# Around one tyrosine: an antibody Fv against MmoB/DmpM

Picture a tyrosine on a helix, near the middle of a binding site, with both chains of an antibody leaning on it. Greasy side chains surround it, and aspartates line one edge. The target is MmoB/DmpM, a monooxygenase component from Kyrpidia tusciae, and the binder is an Fv, a heavy and a light variable domain.

Every structure and every change in binding described here was computed, not measured, so whether any of these designs really binds is unknown.

Target: MNLKLDSGVLNGCGITMNDSEQARVIAEVMRTKPGVRVSEEPALINIDADRNLVFNMAELSEAMGSDFDVYQFQIEVTAYYGRMVVQDDQVILFANQEEAMKYYKG

Starting design: VH: EVKLVESGGDLVKPGGSLKLSCAASGFTFSFFFMSWVRQTPDKRLEWVATIGNSGKTTYYPDSVKGRFTISRDNAKNTLYLQIDSLKSEDTAIYFCAREVLLEGMQYWGQGTSVTVSS VL: DIVMTQSPATLSVTPGDRVSLSCRASQTINNKVHWYQQKSHESPRLLIKFASELVSGIPSRFSGSGSGSDFTLSINSVEPEDVGVYYCQNYLSLPYTFGGGTKLEIK

Here is the predicted structure of the unmutated complex.
């Protein structure tokens, strides 16, 4: 069950993208991942999970057939919930603040 | 508290080189992208470089690509900008900034001044 | 490159005035615009993220609005300490680009 209640920000994580060719590729790659839910609304694509989401840039680049980096990922995302961690080669969202905090100490 | 301190700005001649440093404290440096933004004498702001958290990825606008090299030493919590083939249009105050993609550049240093003059 | 155009170049006001600063992008950037304040002899300070999200610690008299390519920064009651230059920034894609700034000054 995917609940999008205002008190449930800590009960999940997710992104929203405008419907685009690259967003559709991202959604298709992520749809195959355990625990990942993809839903399509008019002009929007949502990707959600209960604990975390990992967007691997090498995997996405392979699916795209061209280089795809975190800045190109940034273009596609219009909103997110959860705790976001951005690295050279991946973007991770965590539902659990404590897991995310090991990346943001200070 | 997050703190960023730039150094290495100087008066230099066209064609010369300069290396700027940015000392970081108050956060885990190796977890963040870092950027350089300069402010020219007419007060315009220009992004000039970004480096990924591990140092593996770098990004530049066309105006400085090939002359500017951003780097970092995560063991020393220090960001660098090597500026080669200096031009008069490189005259600016250079700020380092901590960047979080999809969030912005919330923390900036105080800047270091570079003047290119013959 | 996305060009950010700010107007007016200078805005002279009396404390207590409500003011609005304009920023236009050369193409749609959705809500991916940030606003900064720079006081004399200081570095830029992030005020507003994503067109309308007020940064923690920024006074509530500041607000942002707009979407697409037209954006506004508002100060509902200007204080003397608000003197400075205000910049909008494209945060959609590289290269990140800034507007030319609006200088806010007290009459």
């Amino acid at each position: 069950m995917n609940l999008k209640l205002d008190s449930g920000v800590l009960n999940g994580c997710g992104i929203t993208m405008n419907d685009s060719e690259q967003a559709r590729v991202i959604a298709e790659v992520m749809r195959t991942k355990p625990g990942v839910r993809v839903s399509e609304e008019p002009a929007l694509i949502n990707i959600d999970a209960d604990r975390n989401l990992v967007f691997n840039m090498a995997e996405l680049s392979e699916a795209m057939g061209s280089d795809f980096d975190v800045y190109q990922f940034q273009i596609e995302v219009t909103a997110y919930y959860g705790r976001m961690v951005v690295q050279d080669d991946q973007v991770i969202l965590f539902a659990n603040q404590e897991e995310a905090m090991k990346y943001y100490k200070g | 508290e997050v703190k960023l301190v730039e150094s290495g700005g100087d008066l230099v001649k066209p064609g010369g080189s300069l290396k700027l440093s940015c000392a970081a404290s108050g956060f885990t440096f190796s977890f963040f992208f870092m950027s350089w933004v300069r402010q020219t004498p007419d007060k315009r702001l220009e992004w000039v470089a970004t480096i990924g958290n591990s140092g593996k990825t770098t990004y530049y606008p066309d105006s400085v690509k090939g002359r500017f090299t951003i780097s970092r030493d995560n063991a020393k919590n220090t960001l660098y900008l090597q500026i080669d083939s200096l031009k008069s249009e490189d005259t600016a105050i250079y700020f380092c900034a901590r960047e979080v993609l999809l969030e912005g550049m919330q923390y900036w240093g105080q800047g270091t001044s570079v003047t290119v003059s013959s | 490159d996305i060009v950010m155009t700010q107007s007016p170049a200078t805005l002279s006001v009396t404390p207590g005035d409500r003011v609005s600063l304009s920023c236009r992008a050369s193409q749609t950037i959705n809500n991916k615009v940030h606003w900064y304040q720079q006081k004399s002899h200081e570095s830029p300070r992030l005020l507003i993220k994503f067109a309308s999200e007020l940064v923690s610690g920024i006074p509530s008299r500041f607000s942002g609005s707009g979407s697409g390519s037209d954006f506004t920064l508002s100060i509902n009651s200007v204080e003397p300490e608000d003197v400075g230059v205000y910049y909008c920034q494209n945060y959609l894609s590289l290269p990140y680009t800034f507007g030319g700034g609006t200088k806010l000054e007290i009459k």

That tyrosine is Tyr71. Binder residues carry the prefix H: or L: for their chain and are numbered straight along it; residues without a prefix belong to the target. Each variant was compared with the running best, which at first was the starting design.

## CDR-H2 and the Asp88 loop

The first variant carried one mutation, H:asparagine 53 to tyrosine. Predicted affinity fell sharply, and the starting design stayed the running best. H:Asn53 had rested against Gln87, and its side chain had hydrogen-bonded to the backbone of Asp88. H:Tyr53 lay against both residues but lost that side-chain bond, and neighboring H:Ser54 and H:Thr57 each lost a hydrogen bond to Asp88. The larger ring probably disturbed a small, polar set of contacts.

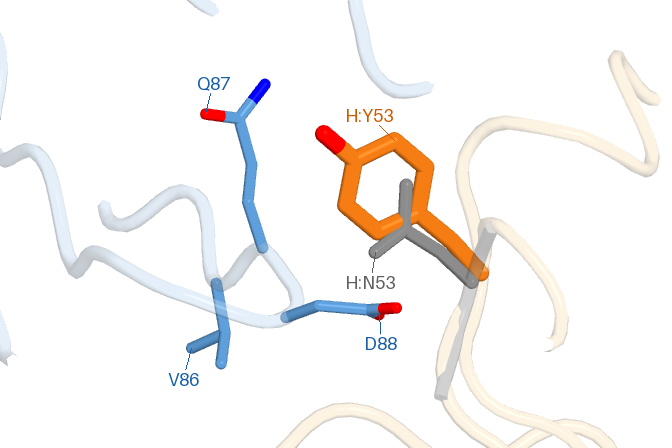
Close-up of H:asparagine 53 to tyrosine beside Val86, Gln87 and Asp88, with the old side chain in gray, the new one in orange and the target's residues in blue. These views use one predicted model apiece and draw its polar contacts as dashes; the description keeps to bonds found in a majority of the models.

## Across the Tyr71 face

Next came three mutations together: H:phenylalanine 27 to arginine, H:tyrosine 59 to asparagine and L:leucine 94 to proline. Predicted affinity hardly moved, and the variant was not carried forward. H:Arg27 found no lasting partner, much like the phenylalanine before it. H:Asn59 gave up most of the tyrosine's contact with Tyr71, while L:Pro94 still rested on that residue. Some hydrogen bonds came and others went, so gains and losses may have offset each other, but the three effects cannot be separated.

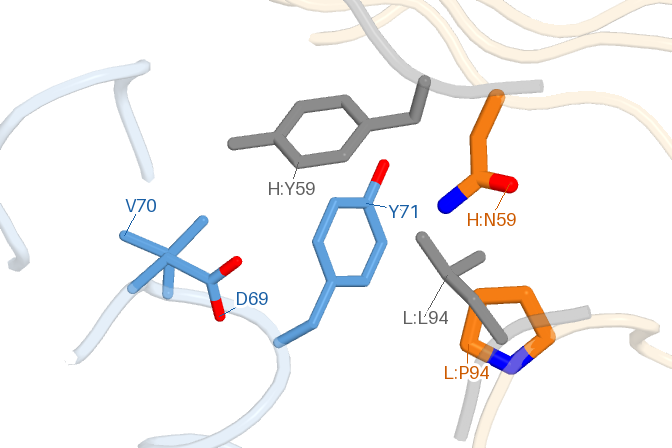
Close-up of H:tyrosine 59 to asparagine and L:leucine 94 to proline, with Asp69, Val70 and Tyr71.

The following variant combined H:glycine 55 to histidine, H:leucine 102 to glutamate and L:tyrosine 96 to lysine. It ranked lower than the running best, which did not change. H:Leu102 had nestled against Gln74, Val77 and Met84; H:Glu102 kept only Met84 and added a hydrogen bond to Tyr104. L:Lys96 hydrogen-bonded to Tyr71, where the old tyrosine had stacked its bulk, and the bond to Gln74 disappeared. H:His55 made no steady contact. Charged groups were probably a poor exchange for bulk on this largely greasy surface, though no single mutation can be blamed.

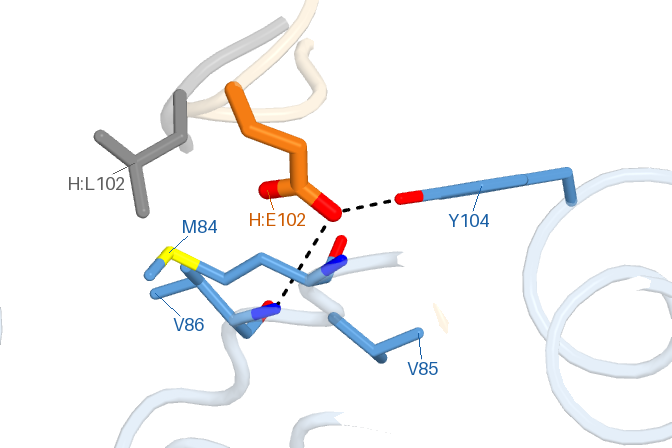
Close-up of H:leucine 102 to glutamate near Met84, Val85, Val86 and Tyr104, with the old binder laid onto the new pose.

Then came H:asparagine 53 to alanine, L:asparagine 30 to arginine and L:tyrosine 96 to phenylalanine. This combination was predicted to improve binding, and it became the running best. H:Ala53 kept its backbone hydrogen bond to Asp88 without the asparagine's side-chain bond. L:Arg30 reached the backbone of Ile75 and Val77, and L:Phe96 still covered Tyr71 but dropped the bond to Gln74. L:Lys32 meanwhile lost its bonds to the backbone of Gln74 and Val77. Phenylalanine's aromatic, uncharged ring plausibly suited Tyr71, but the gain belonged to the set.

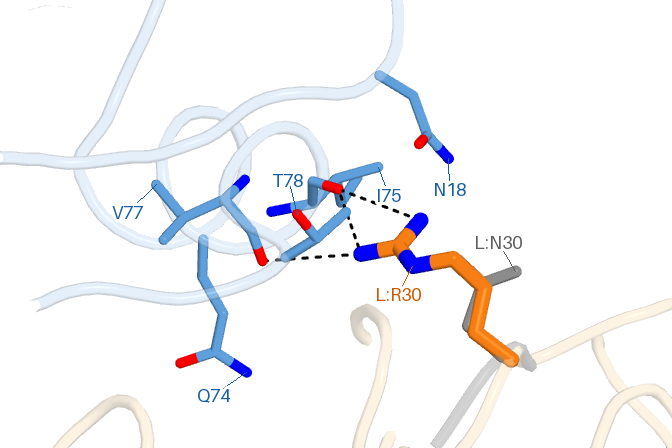
Close-up of L:asparagine 30 to arginine, with Asn18, Gln74, Ile75, Val77 and Thr78.

## The aspartate edge

On that new background, H:glycine 52 to lysine was made alone. Predicted affinity stayed about level, and the mutation was not kept. The contacts looked richer: glycine had only grazed Asp88, whereas H:Lys52 formed a salt bridge with Asp69 and a hydrogen bond to the backbone of Asp88. Elsewhere, H:Thr50 lost its contact with Tyr71 and H:Lys56 let go of Asp88. Those losses may have cancelled the benefit of opposite charges.

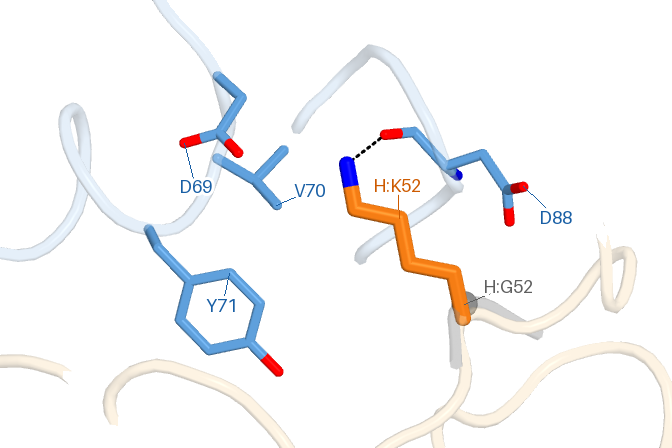
Close-up of H:glycine 52 to lysine, with Asp69, Val70, Tyr71 and Asp88.

Three mutations followed: H:phenylalanine 31 to tyrosine, H:alanine 53 to proline and H:threonine 57 to isoleucine. Predicted affinity dropped steeply, and the running best held. H:Tyr31 gained hydrogen bonds to the backbone of Tyr104 and Lys105. H:Pro53 lost the backbone bond to Asp88 that alanine had made, and H:Ile57, with no polar group in its side chain, lost the threonine's side-chain bond to the same residue. Weaker polar contact with Asp88 is a likely part of the story, though the set does not show which change mattered most.

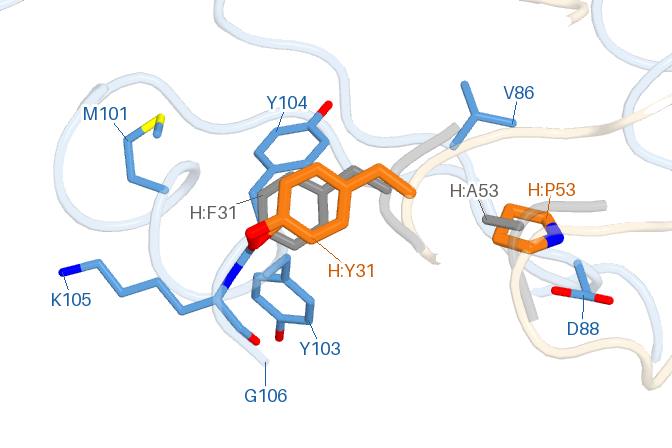
Close-up of H:phenylalanine 31 to tyrosine and H:alanine 53 to proline, with Val86, Asp88, Met101, Tyr103, Tyr104, Lys105 and Gly106.

## The light-chain side

L:valine 55 to glutamate, in CDR-L2, was tested by itself. Predicted affinity rose, and the variant became the running best. Neither the valine nor the glutamate made a steady contact with the target, and no other contact changed. The modelled interface therefore offers no explanation.

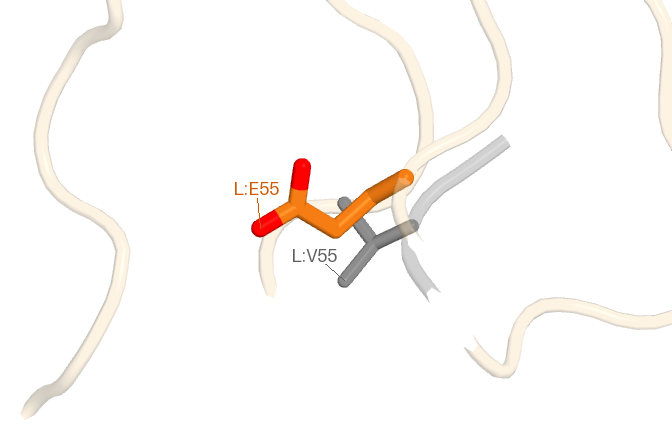
Close-up of L:valine 55 to glutamate, with no target residue close enough to be drawn.

L:tyrosine 91 to tryptophan, in CDR-L3, came next. It was predicted to impair binding, and the running best stayed put. Tyrosine had both lain against Gln74 and hydrogen-bonded to it through its backbone. Tryptophan kept the backbone bond but not the side-chain contact, and H:Leu102 lost its own backbone bond to Gln74. The bigger ring system probably fitted less well here.

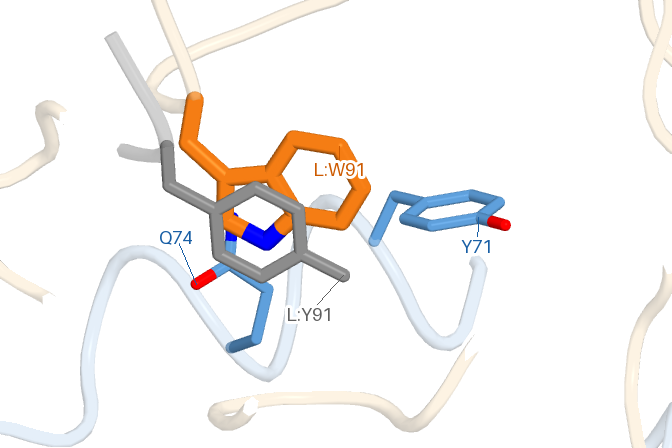
Close-up of L:tyrosine 91 to tryptophan, with Tyr71 and Gln74.

## Return to the aspartates

H:glycine 52 to lysine then reappeared, joined by H:valine 100 to glutamate and L:asparagine 31 to arginine. This time the variant ranked higher and took over as the running best. H:Lys52 bridged to both Asp69 and Asp89 and hydrogen-bonded to the backbone of Asp88, while H:Tyr59 gained a hydrogen bond to Asp69. H:Thr57 lost its bonds to Asp88. Opposite charges offer a reasonable partial explanation, but lysine alone had earlier made little difference. H:Glu100 and L:Arg31 touched nothing steadily, so their share remained unclear.

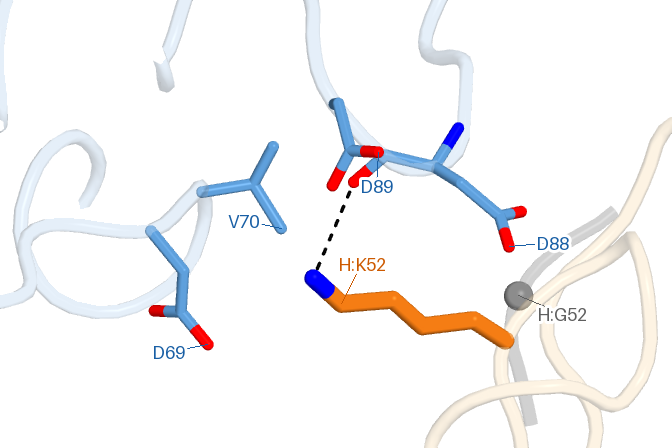
Close-up of H:glycine 52 to lysine, with Asp69, Val70, Asp88 and Asp89.

Another trio was H:phenylalanine 33 to methionine, H:serine 54 to arginine and H:tyrosine 59 to aspartate. Predicted affinity collapsed, and the variant was dropped. H:Phe33 had spanned Val70, Tyr71, Val86, Gln87 and Asp88; H:Met33 held only Val86. H:Asp59 lost the bond to Asp69, and H:Lys52 lost its bridge to Asp89. The whole binder also shifted in the model. Placing an acid near Asp69 probably hurt, but the blame is shared.

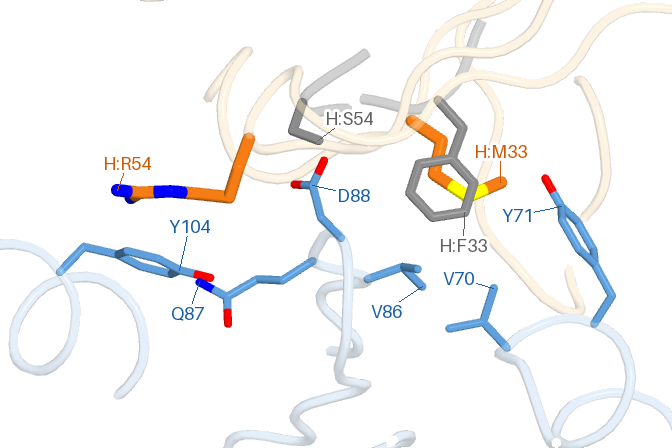
Close-up of H:phenylalanine 33 to methionine and H:serine 54 to arginine, with Val70, Tyr71, Val86, Gln87, Asp88 and Tyr104.

H:phenylalanine 31 to leucine, H:lysine 52 to tyrosine and H:glutamate 100 to leucine were then combined. The trio ranked lower, leaving the running best in place. H:Leu31 still sat on Tyr104, and H:Leu100 newly met Met84. H:Tyr52 covered Val70, Tyr71 and Asp88 but gave up both salt bridges. Losing a positive charge among aspartates is a plausible cost, though not an isolated one.

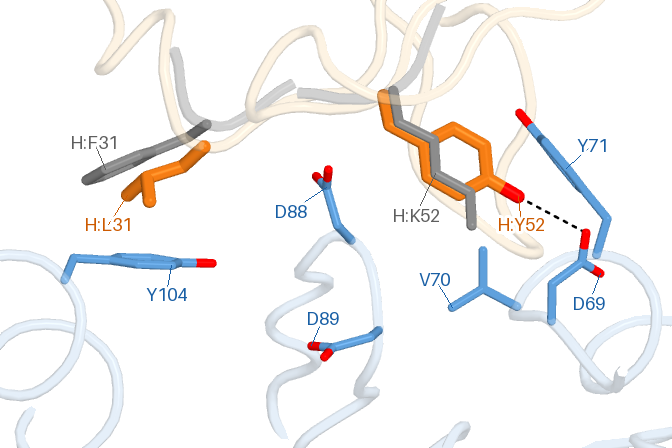
Close-up of H:lysine 52 to tyrosine and H:phenylalanine 31 to leucine, with Asp69, Val70, Tyr71, Asp88, Asp89 and Tyr104.

## The helix and its rim

L:arginine 30 to asparagine restored the original residue at that position. Predicted affinity was practically unchanged, and the arginine stayed. Its hydrogen bond to the backbone of Ile75 vanished, leaving asparagine with a faint touch on Asn18. That bond apparently contributed little.

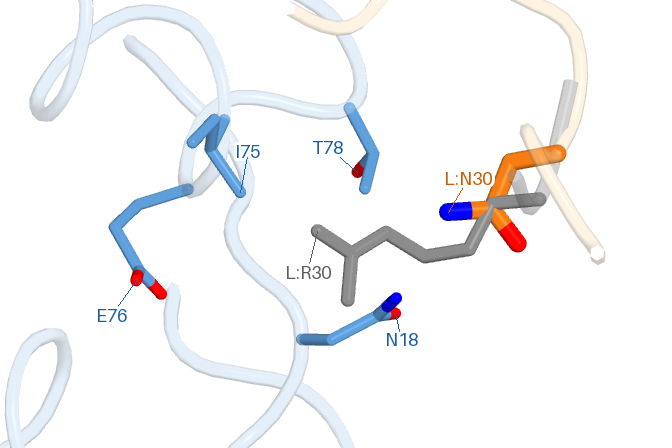
Close-up of L:arginine 30 to asparagine, with Asn18, Ile75, Glu76 and Thr78.

H:tyrosine 59 to phenylalanine removed a single hydroxyl. Predicted affinity decreased, so tyrosine was retained. The ring still lay on Tyr71, but the hydrogen bond to Asp69 was gone. Since little else differed, that polar contact probably mattered.

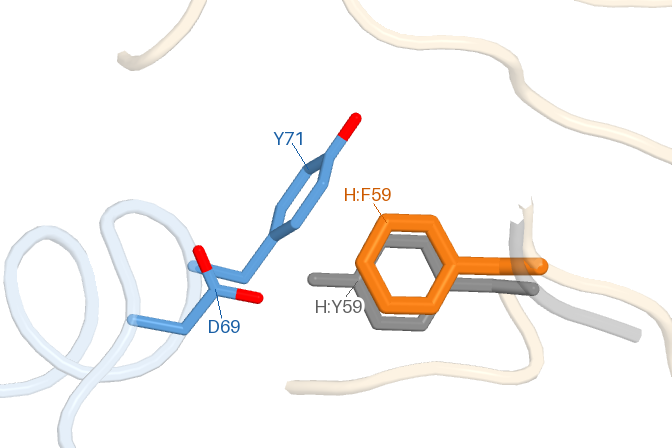
Close-up of H:tyrosine 59 to phenylalanine, with Asp69 and Tyr71.

L:tyrosine 91 to glutamate revisited the Gln74 contact. It was predicted to impair binding severely, and the running best was unchanged. The backbone bond to Gln74 survived, but the side-chain contact did not. H:Leu102 lost its bond to Gln74, and L:Leu92 lost its hold on Ile75. A charged chain was probably a poor stand-in for an aromatic ring.

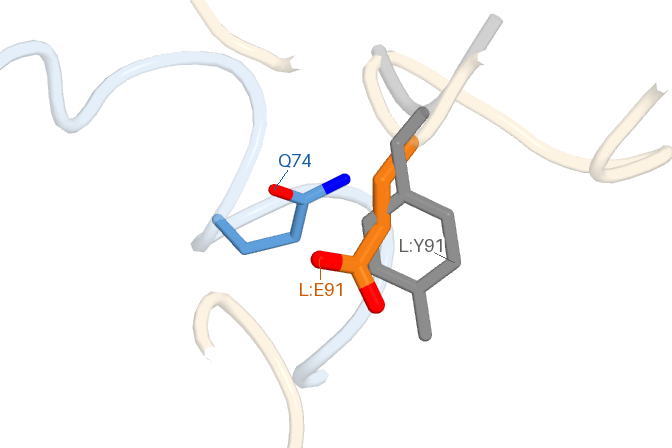
Close-up of L:tyrosine 91 to glutamate, with Gln74.

## The Val70 and Tyr71 patch

H:phenylalanine 33 to isoleucine was joined by H:glutamate 103 to threonine and L:phenylalanine 50 to glycine. Predicted affinity fell, and the variant was not adopted. H:Ile33 kept only Val86 from the phenylalanine's broad footprint. H:Thr103 lost a salt bridge with Lys4 and a hydrogen bond to Tyr80, while L:Phe50 had barely met Asn2 to begin with. Lost aromatic bulk and lost charge pairing both fit the decline, and the trio cannot divide it between them.

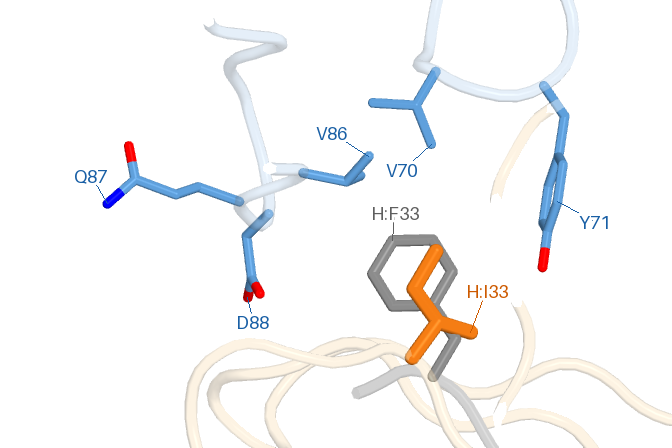
Close-up of H:phenylalanine 33 to isoleucine, with Val70, Tyr71, Val86, Gln87 and Asp88.

## The whole interface

The best design overall was the variant that brought in H:Lys52, H:Glu100 and L:Arg31, on top of H:Ala53, L:Arg30, L:Phe96 and L:Glu55. Its predicted affinity was far above that of the starting design.

Final design: VH: EVKLVESGGDLVKPGGSLKLSCAASGFTFSFFFMSWVRQTPDKRLEWVATIKASGKTTYYPDSVKGRFTISRDNAKNTLYLQIDSLKSEDTAIYFCAREELLEGMQYWGQGTSVTVSS VL: DIVMTQSPATLSVTPGDRVSLSCRASQTIRRKVHWYQQKSHESPRLLIKFASELESGIPSRFSGSGSGSDFTLSINSVEPEDVGVYYCQNYLSLPFTFGGGTKLEIK

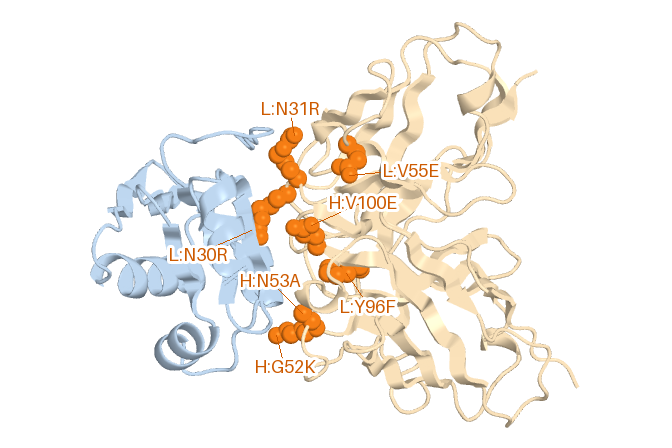
The whole final complex, with the target in pale blue, the binder in pale orange and the side chains that differ from the start as orange spheres.

## What this target wants from a binder

Around Tyr71, the predictions favored aromatic and greasy side chains. H:Phe33 covered the widest patch, and both smaller, non-aromatic replacements appeared in losing combinations. L:Phe96 served well within a winning set, whereas lysine there belonged to a losing one. H:Leu102 filled the space by Gln74, Val77 and Met84, where glutamate looked unpromising.

Some positions had clearer evidence. L:Tyr91 was best left alone, since tryptophan and glutamate each lowered predicted affinity when tested singly. H:Tyr59 needed its hydroxyl once it was bonded to Asp69; asparagine had been tolerated earlier, before that bond existed.

Along the aspartate edge, the predictions favored a small residue at H:53, polar contacts from H:Ser54 and H:Thr57, and perhaps a lysine at H:52, whose benefit appeared only in company. A bulky tyrosine at H:53 was the thing to avoid, and adding acids near Asp69 looked risky. L:Arg30 was optional. L:Glu55 helped for reasons the contacts did not reveal, a reminder that a modelled interface does not explain every predicted gain.